# Nanobody variants against a Roadblock/LC7 domain-containing protein

The target was a Roadblock/LC7 domain-containing protein from Epibacterium ulvae.

Target sequence: MTPQRSRRAIEQELTAIRASAMGCGLVAFGDLKTQSVLAESRDAIWKGAQLERLFTEACQALSLLEHVAGQPDHLVALAPDEARIFVRHRHDIIMLAGADLTEMQALIPKVRDILHIGAT

Starting nanobody (VHH), numbered sequentially along the chain: QVQLVESGGGLVQAGGSLTLSCVASGRTSLIYAMGWFRQAPGKEREFVAAINLRDGNTNYADSVKGRFTISRDDAKNTVYLQMNSLKPEETAVYYCAAVDLYSSGGVLTFTGYWGQGTQVTVSS

Computed backbone of the complex, before any changes:
Amino acid sequence: MTPQRSRRAIEQELTAIRASAMGCGLVAFGDLKTQSVLAESRDAIWKGAQLERLFTEACQALSLLEHVAGQPDHLVALAPDEARIFVRHRHDIIMLAGADLTEMQALIPKVRDILHIGAT
Amino acid sequence: QVQLVESGGGLVQAGGSLTLSCVASGRTSLIYAMGWFRQAPGKEREFVAAINLRDGNTNYADSVKGRFTISRDDAKNTVYLQMNSLKPEETAVYYCAAVDLYSSGGVLTFTGYWGQGTQVTVSS
């Protein structure tokens, strides 16, 4: 497949997803195999190094789980003031992070559409 | 919240055997699965073996089936990787991994943990 979509175009779509839910401050797209972020949209309080670390940790957990529990299509992680959702399609991952899990869970269908169409 | 410490790596000749250990500490009661990955220089980290701590089921990479065995000692919060008939191409840093599982607010959640790795070198 010859990708015609630039990082900027993908980040515009991620920004639209983030803006549709006030409780979501981060949307990142990346690759499970390389454990790397390829595109992202984030509120100013998020730092790039923090994003990279969280994405890497999520990829490692997903890699272990696929060998013991099948291949879940999404995972949720909770921290004291933050929820994270990781949605996977094949080797592509979108991470959502923010304060309102319910609002972010409602984004999963849109995120899944991007993974099926735009991630290839 | 969970710390993993590997041990047992070292130098071994081809055809030899080695046992790796991974001790989990901290809030270990929620650990759902543990396993081993390895990374050779210039290669991607690859899966080796995993054990589901809830039901005891194991899974192995095709390249190690029949030669490697993952096992556990729940009293010590320890998982072992017995490696037999080692080959030079199995030289790598071996990493222990764990994932916990818990329900909060009706949502099932996971957290992943990694050790710092232990070097295994197989000489011919």

All structures and effects on binding were computed, and none was tested by experiment.

## The three CDR loops

The p.Tyr32Ser variant was predicted to lose affinity for the target relative to the starting binder, the initial reference. The change replaced an aromatic ring in CDR1 with a small polar side chain. Neither binder could be placed reliably on the target, so no contact explained the loss, and the change was dropped.

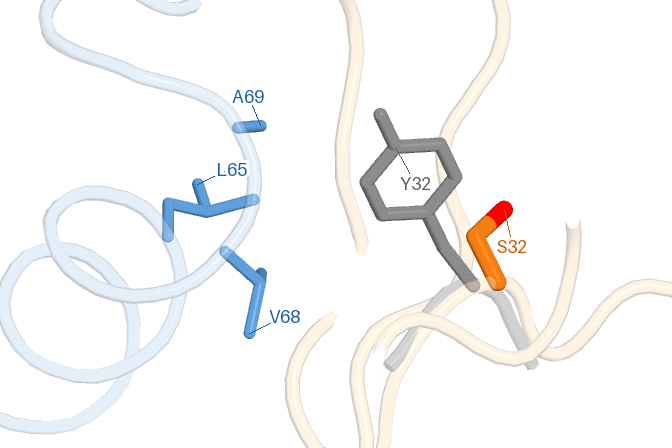
Close-up of p.Tyr32Ser with target Leu65, Val68 and Ala69, showing the old side chain in gray, the new one in orange and target residues in blue. These views use one predicted model apiece and draw its polar contacts as dashes; the discussion ignores those that don't recur across predictions.

For p.Ala50Thr, the predicted direction of binding was downward. Threonine added a branch and a hydroxyl group to a small CDR2 residue. The binder's placement stayed uncertain, leaving the cause unresolved, and the reference kept Ala50.

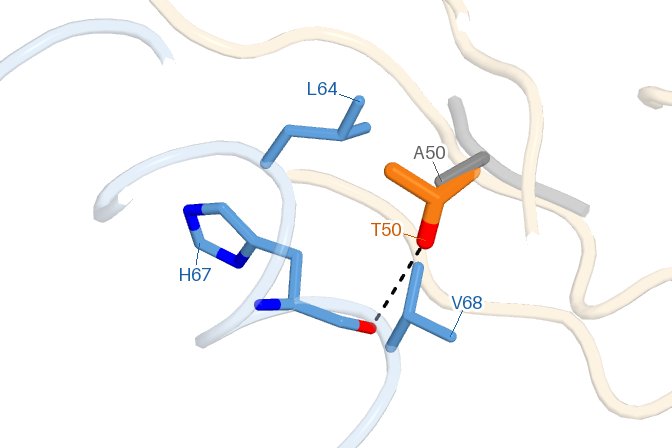
Close-up of p.Ala50Thr with target Leu64, His67 and Val68.

After p.Tyr32Trp in CDR1 and p.Ala98Gly, p.Val99Leu and p.Leu108Ile in CDR3, the binder showed a predicted loss in affinity relative to the reference. The set enlarged the aromatic ring, loosened the backbone and reshaped two aliphatic side chains. No dependable binding mode emerged, no single change could be blamed, and all were discarded.

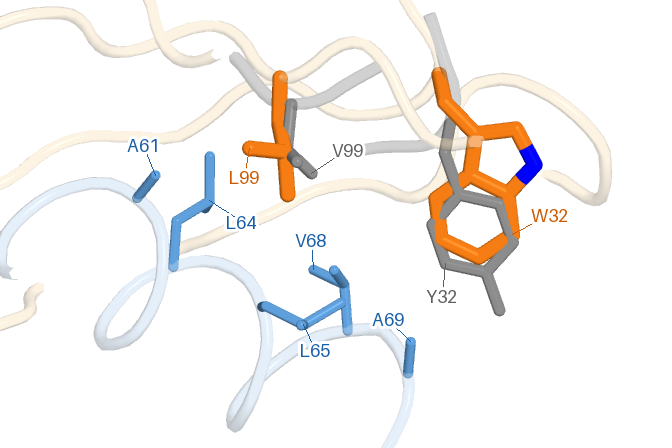
Close-up of p.Val99Leu and p.Tyr32Trp with target Ala61, Leu64, Leu65, Val68 and Ala69.

The takeaway for p.Ile51Met and p.Asn59Leu in CDR2, combined with p.Ala98Leu and p.Ser104Leu in CDR3, was that modelled binding deteriorated. The loops became more hydrophobic overall, yet the binder still found no well-defined position. There were no reliable contacts to interpret, and the set was not kept.

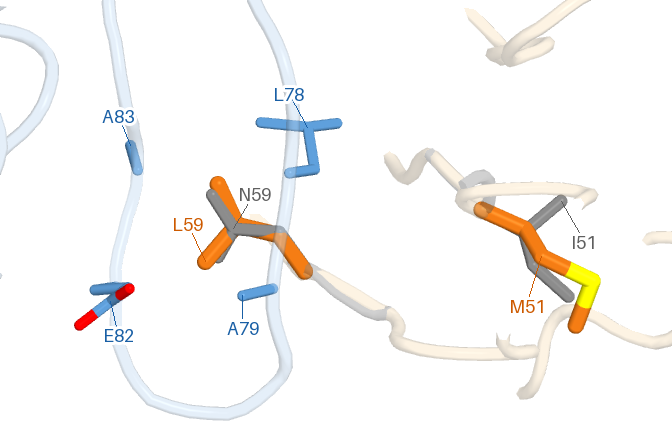
Close-up of p.Asn59Leu and p.Ile51Met with target Leu78, Ala79, Glu82 and Ala83, the old binder laid onto the new pose.

Consider p.Ala50Phe, which worsened predicted binding. The complex again remained ill-defined. Since both a polar and an aromatic replacement had fared worse than alanine, added size at this CDR2 position was a plausible cause. The starting binder remained the reference.

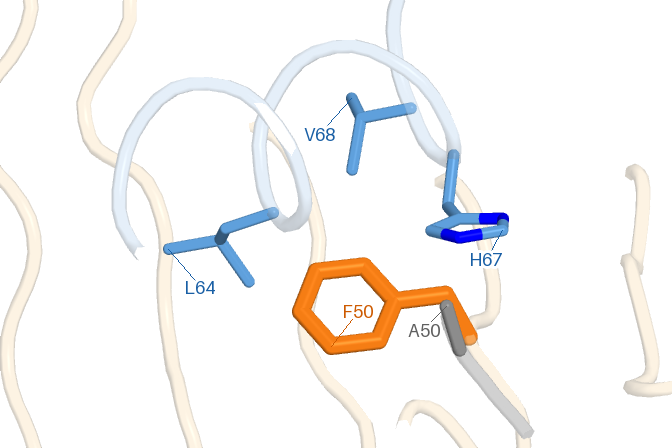
Close-up of p.Ala50Phe with target Leu64, His67 and Val68.

## CDR3 positions 109 and 107

The p.Thr109Tyr variant was predicted to keep roughly the affinity of the reference. Whereas Thr109 had no assignable contacts, the tyrosine lay against Val76 and Leu78 on a target strand. An aromatic ring is a reasonable partner for these aliphatic residues, but the contact brought no clear advantage, and the change was not adopted.

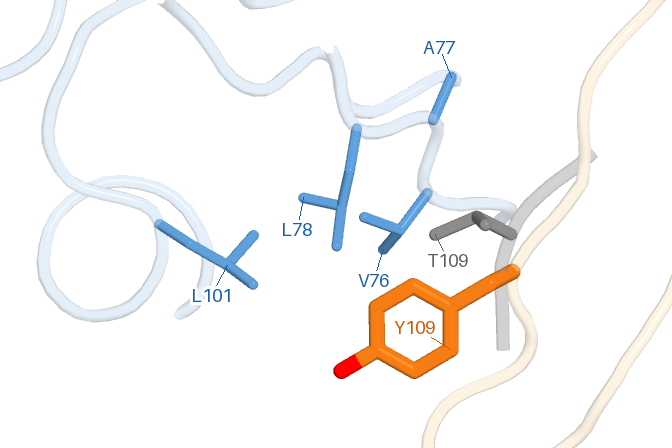
Close-up of p.Thr109Tyr with target Val76, Ala77, Leu78 and Leu101.

For p.Val107Asn, the predicted direction of binding was upward. The binder, previously without a reliable placement, now settled on the target. Its Asn107 formed hydrogen bonds with target His74, in a loop, and Gln105, in a helix, while resting against target Val76. An amide can donate and accept hydrogen bonds, which a valine side chain cannot, and these directional interactions probably helped fix CDR3 in place. This variant became the reference.

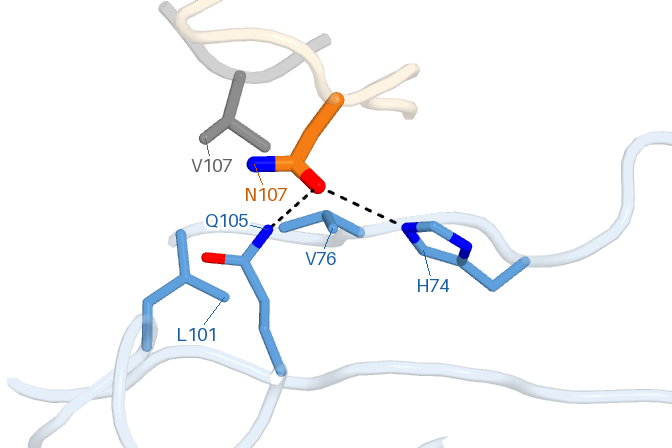
Close-up of p.Val107Asn with target His74, Val76, Leu101 and Gln105.

## Positions facing the target helix

After p.Ala33Ile, the binder showed a large predicted loss in affinity relative to the reference. Ala33 in CDR1 had sat against Val68 of a target helix, whereas the isoleucine variant had no reliable placement. Isoleucine would suit a valine partner chemically, so the likelier problem was too little room for its branched side chain. Alanine was retained.

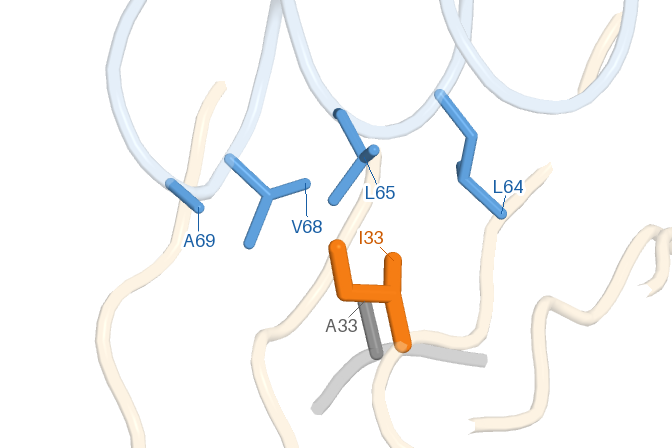
Close-up of p.Ala33Ile with target Leu64, Leu65, Val68 and Ala69.

The takeaway for p.Tyr32Trp and p.Gly35Ser in CDR1, with p.Ile51Thr in CDR2 and p.Ala97Leu in CDR3, was that modelled binding deteriorated sharply. In the reference, Tyr32 had leaned on target Leu65 and Ala69, Gly35 and Ala97 had grazed target Leu64, and Ile51 had grazed target Val68. The variant lost that defined arrangement. Three of the changes added bulk near the helix, making crowding plausible, although their effects could not be separated. None was carried forward.

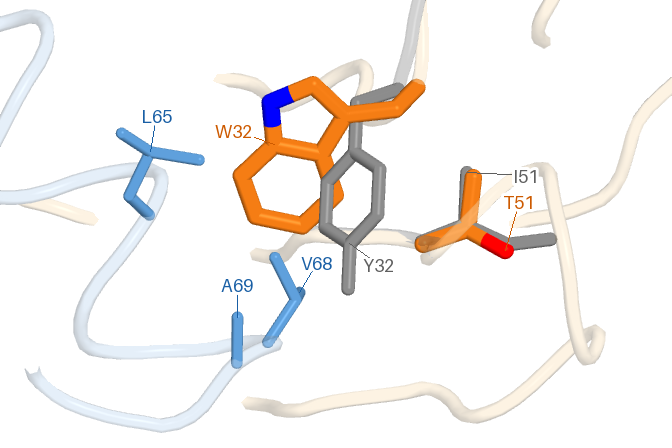
Close-up of p.Tyr32Trp and p.Ile51Thr with target Leu65, Val68 and Ala69, the variant laid onto the earlier design's pose.

Consider p.Leu101Lys, which greatly worsened predicted binding. The binder's Leu101, in CDR3, had made a hydrophobic contact with target Leu65, and with lysine the complex could no longer be modelled with confidence. Placing a charged amine against a nonpolar surface probably cost hydration without offering a compensating partner. The leucine stayed.

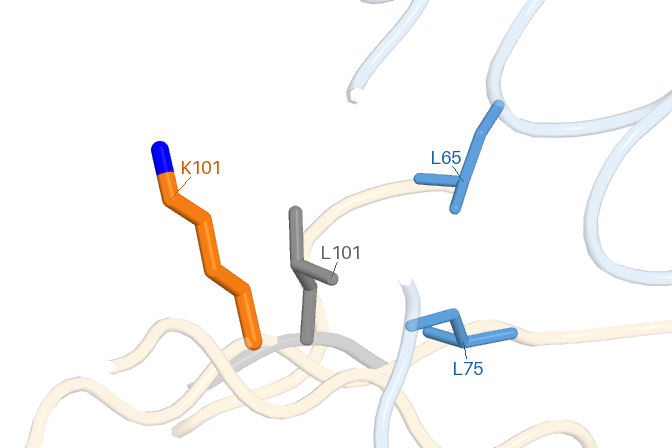
Close-up of the binder change p.Leu101Lys with target Leu65 and Leu75.

The p.Gly35Phe variant was predicted to lose much of its affinity for the target. Gly35 had only brushed target Leu64, but adding a ring left the binder without a settled position. The light contact evidently did not signal room for a large side chain, which may have collided with the helix or disturbed the nanobody's own packing. The reference was unchanged.

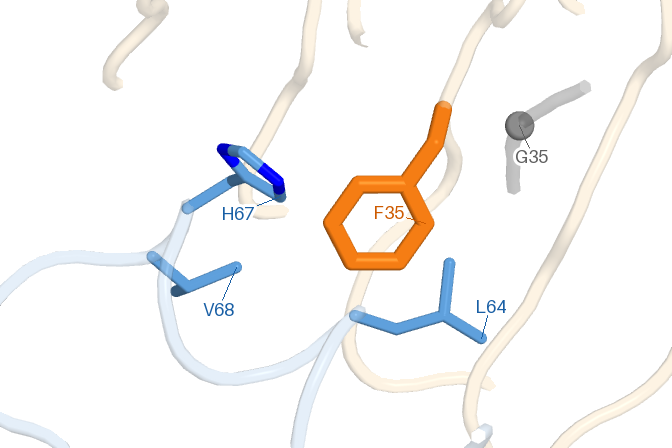
Close-up of p.Gly35Phe with target Leu64, His67 and Val68.

## CDR3 and the neighbouring loops

For p.Ser104Arg, predicted binding moved neither clearly up nor down. Ser104 in CDR3 had made no persistent target contact, and the longer arginine just reached target Leu78. Elsewhere, framework Phe37 gained contact with target Ser63. The position appeared exposed enough to tolerate a charge, but arginine found no polar partner on the target and was not adopted.

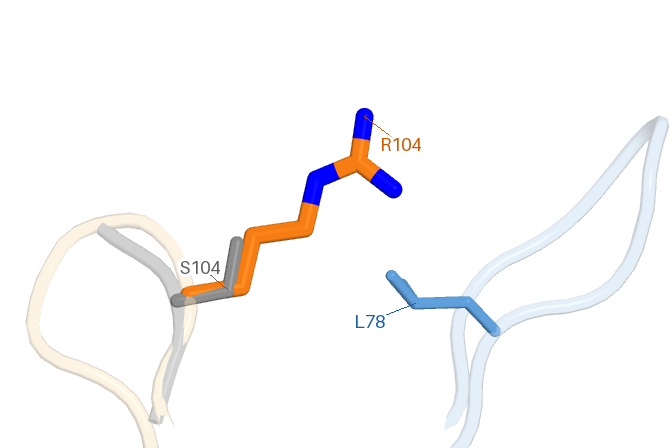
Close-up of p.Ser104Arg with target Leu78.

After p.Met34Ile in CDR1 and p.Ala97Ser, p.Leu108Met and p.Phe110Tyr in CDR3, the binder showed a predicted loss in affinity relative to the reference. Positions 34 and 97 still skimmed target Leu64, and positions 108 and 110 kept their backbone hydrogen bonds with target Val76. However, Met108 retained only target Pro72 as a packing partner, where leucine had also met Leu75.

Phe110 had nestled among target Ala61, Leu62, Leu65, Leu75, Val76, Ala77 and Phe86, and tyrosine lost Leu62 and Leu65. Its hydroxyl may have suited this nonpolar pocket poorly, though no variant isolated that change. Binder Phe37 again picked up target Ser63, but the set was discarded.

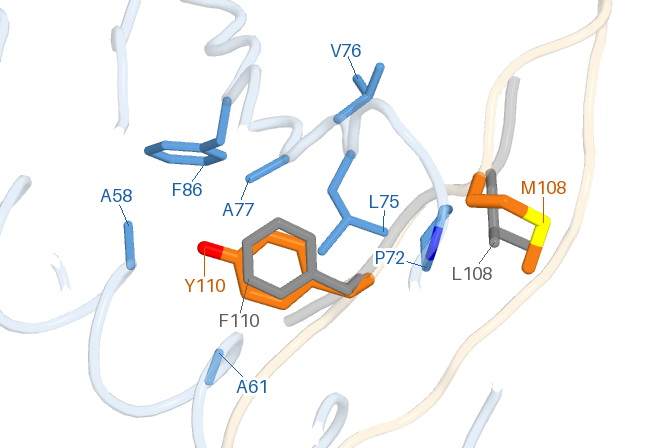
Close-up of p.Phe110Tyr and p.Leu108Met with target Ala58, Ala61, Pro72, Leu75, Val76, Ala77 and Phe86.

The takeaway for p.Ala50Leu was that modelled binding deteriorated severely. Ala50 had lightly touched target Leu64 and Val68, and leucine left the binder's placement uncertain. Together with the earlier threonine and phenylalanine results, this suggested that the CDR2 site was limited by space regardless of side-chain chemistry. Alanine was kept.

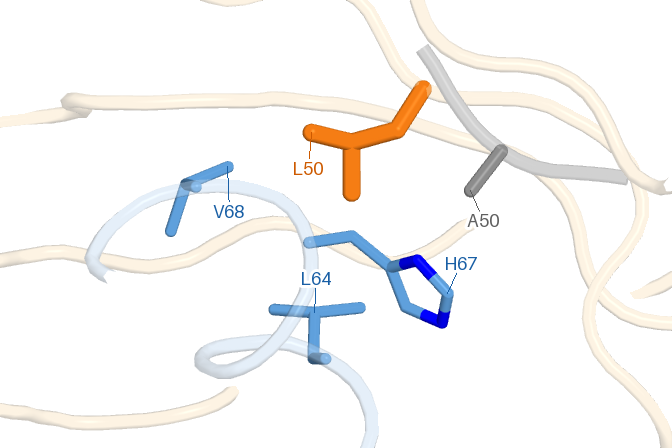
Close-up of p.Ala50Leu with target Leu64, His67 and Val68.

Consider p.Thr109Val, which improved predicted binding. Thr109 had contacted target Leu78, and valine engaged both Val76 and Leu78. Exchanging a hydroxyl for a methyl group preserved the branched shape favored in strands and probably matched this nonpolar surface better. Tyrosine had reached the same residues without a gain, though in the starting background, so contact alone seemed insufficient. The valine variant became the reference.

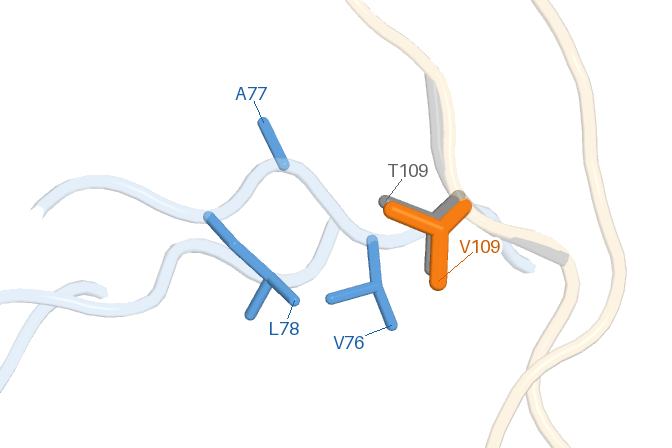
Close-up of p.Thr109Val with target Val76, Ala77 and Leu78.

The variant combining p.Tyr32Gly in CDR1 with p.Ser104Tyr, p.Thr111Asn and p.Gly112Ala in CDR3 was predicted to gain substantial affinity for the target. Gly32 gave up the tyrosine's contacts with target Leu65 and Ala69 and only grazed Val68. Positions 104 and 111 had lacked steady contacts, but Tyr104 now lay against target Leu78 and Asn111 brushed it. Ala112, like the glycine before it, made marginal contact with target Ala61.

The surrounding interface also shifted. Binder Ala33 gained contact with target Leu64, and framework Arg45 formed hydrogen bonds with target Gln60, including through backbone. Binder Phe47 lost contact with target His67, while Asn52 and Asn59 lost their hydrogen bonds to the backbone of target Val68 and His67, respectively.

Covering Leu78 and letting the helix reseat may both have helped, but no single change could be credited. Notably, removing the ring at position 32 by itself, with serine, had been unfavorable in the starting binder. All four changes were carried forward.

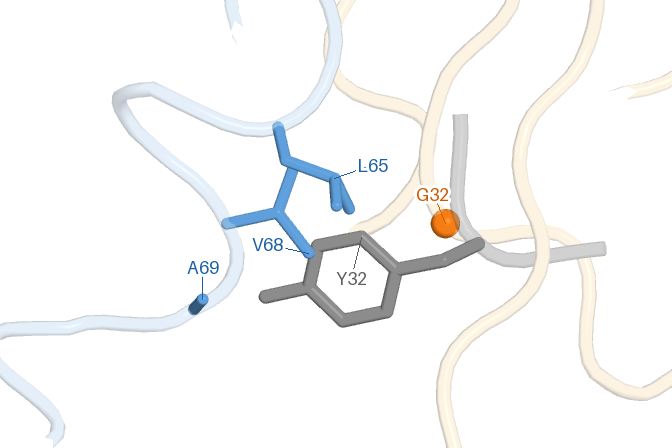
Close-up of p.Tyr32Gly with target Leu65, Val68 and Ala69.

## The interface as a whole

This last variant was the best overall, with a confidently modelled interface and far better predicted binding than the start. It carried p.Tyr32Gly, p.Ser104Tyr, p.Val107Asn, p.Thr109Val, p.Thr111Asn and p.Gly112Ala.

Final sequence: QVQLVESGGGLVQAGGSLTLSCVASGRTSLIGAMGWFRQAPGKEREFVAAINLRDGNTNYADSVKGRFTISRDDAKNTVYLQMNSLKPEETAVYYCAAVDLYSYGGNLVFNAYWGQGTQVTVSS

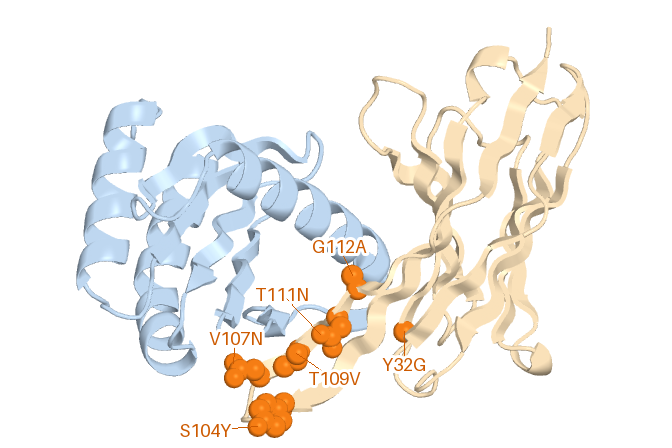
The whole final complex, with the target in pale blue, the binder in pale orange and side chains differing from the start as orange spheres.

The predictions favored a CDR3 running along the target strand, with the backbone of binder Leu108 and Phe110 hydrogen-bonded to target Val76. The preferred side chains were an amide at 107 for target His74 and Gln105, and a compact nonpolar branch at 109 for target Val76 and Leu78. Leu108 covered target Pro72 and Leu75, and Phe110 filled the pocket between helix and strands. Tyr104 added cover over target Leu78, although its individual value was not established.

Along the helix, the models favored hydrophobic residues at binder positions 99 and 101 against target Leu65 and its neighbours. Framework Phe37, Arg45 and Trp114 met target Gln60, while CDR2 residues Asn52, Arg54 and Asn59 engaged target His67 and Val68, with Asn52 hydrogen-bonded to the His67 backbone.

Above all, the predictions favored keeping binder positions 33, 35 and 50 small and avoiding lysine at 101. Less certainly, because these changes were tried only in combination, they argued against tryptophan at 32, methionine at 108 and tyrosine at 110.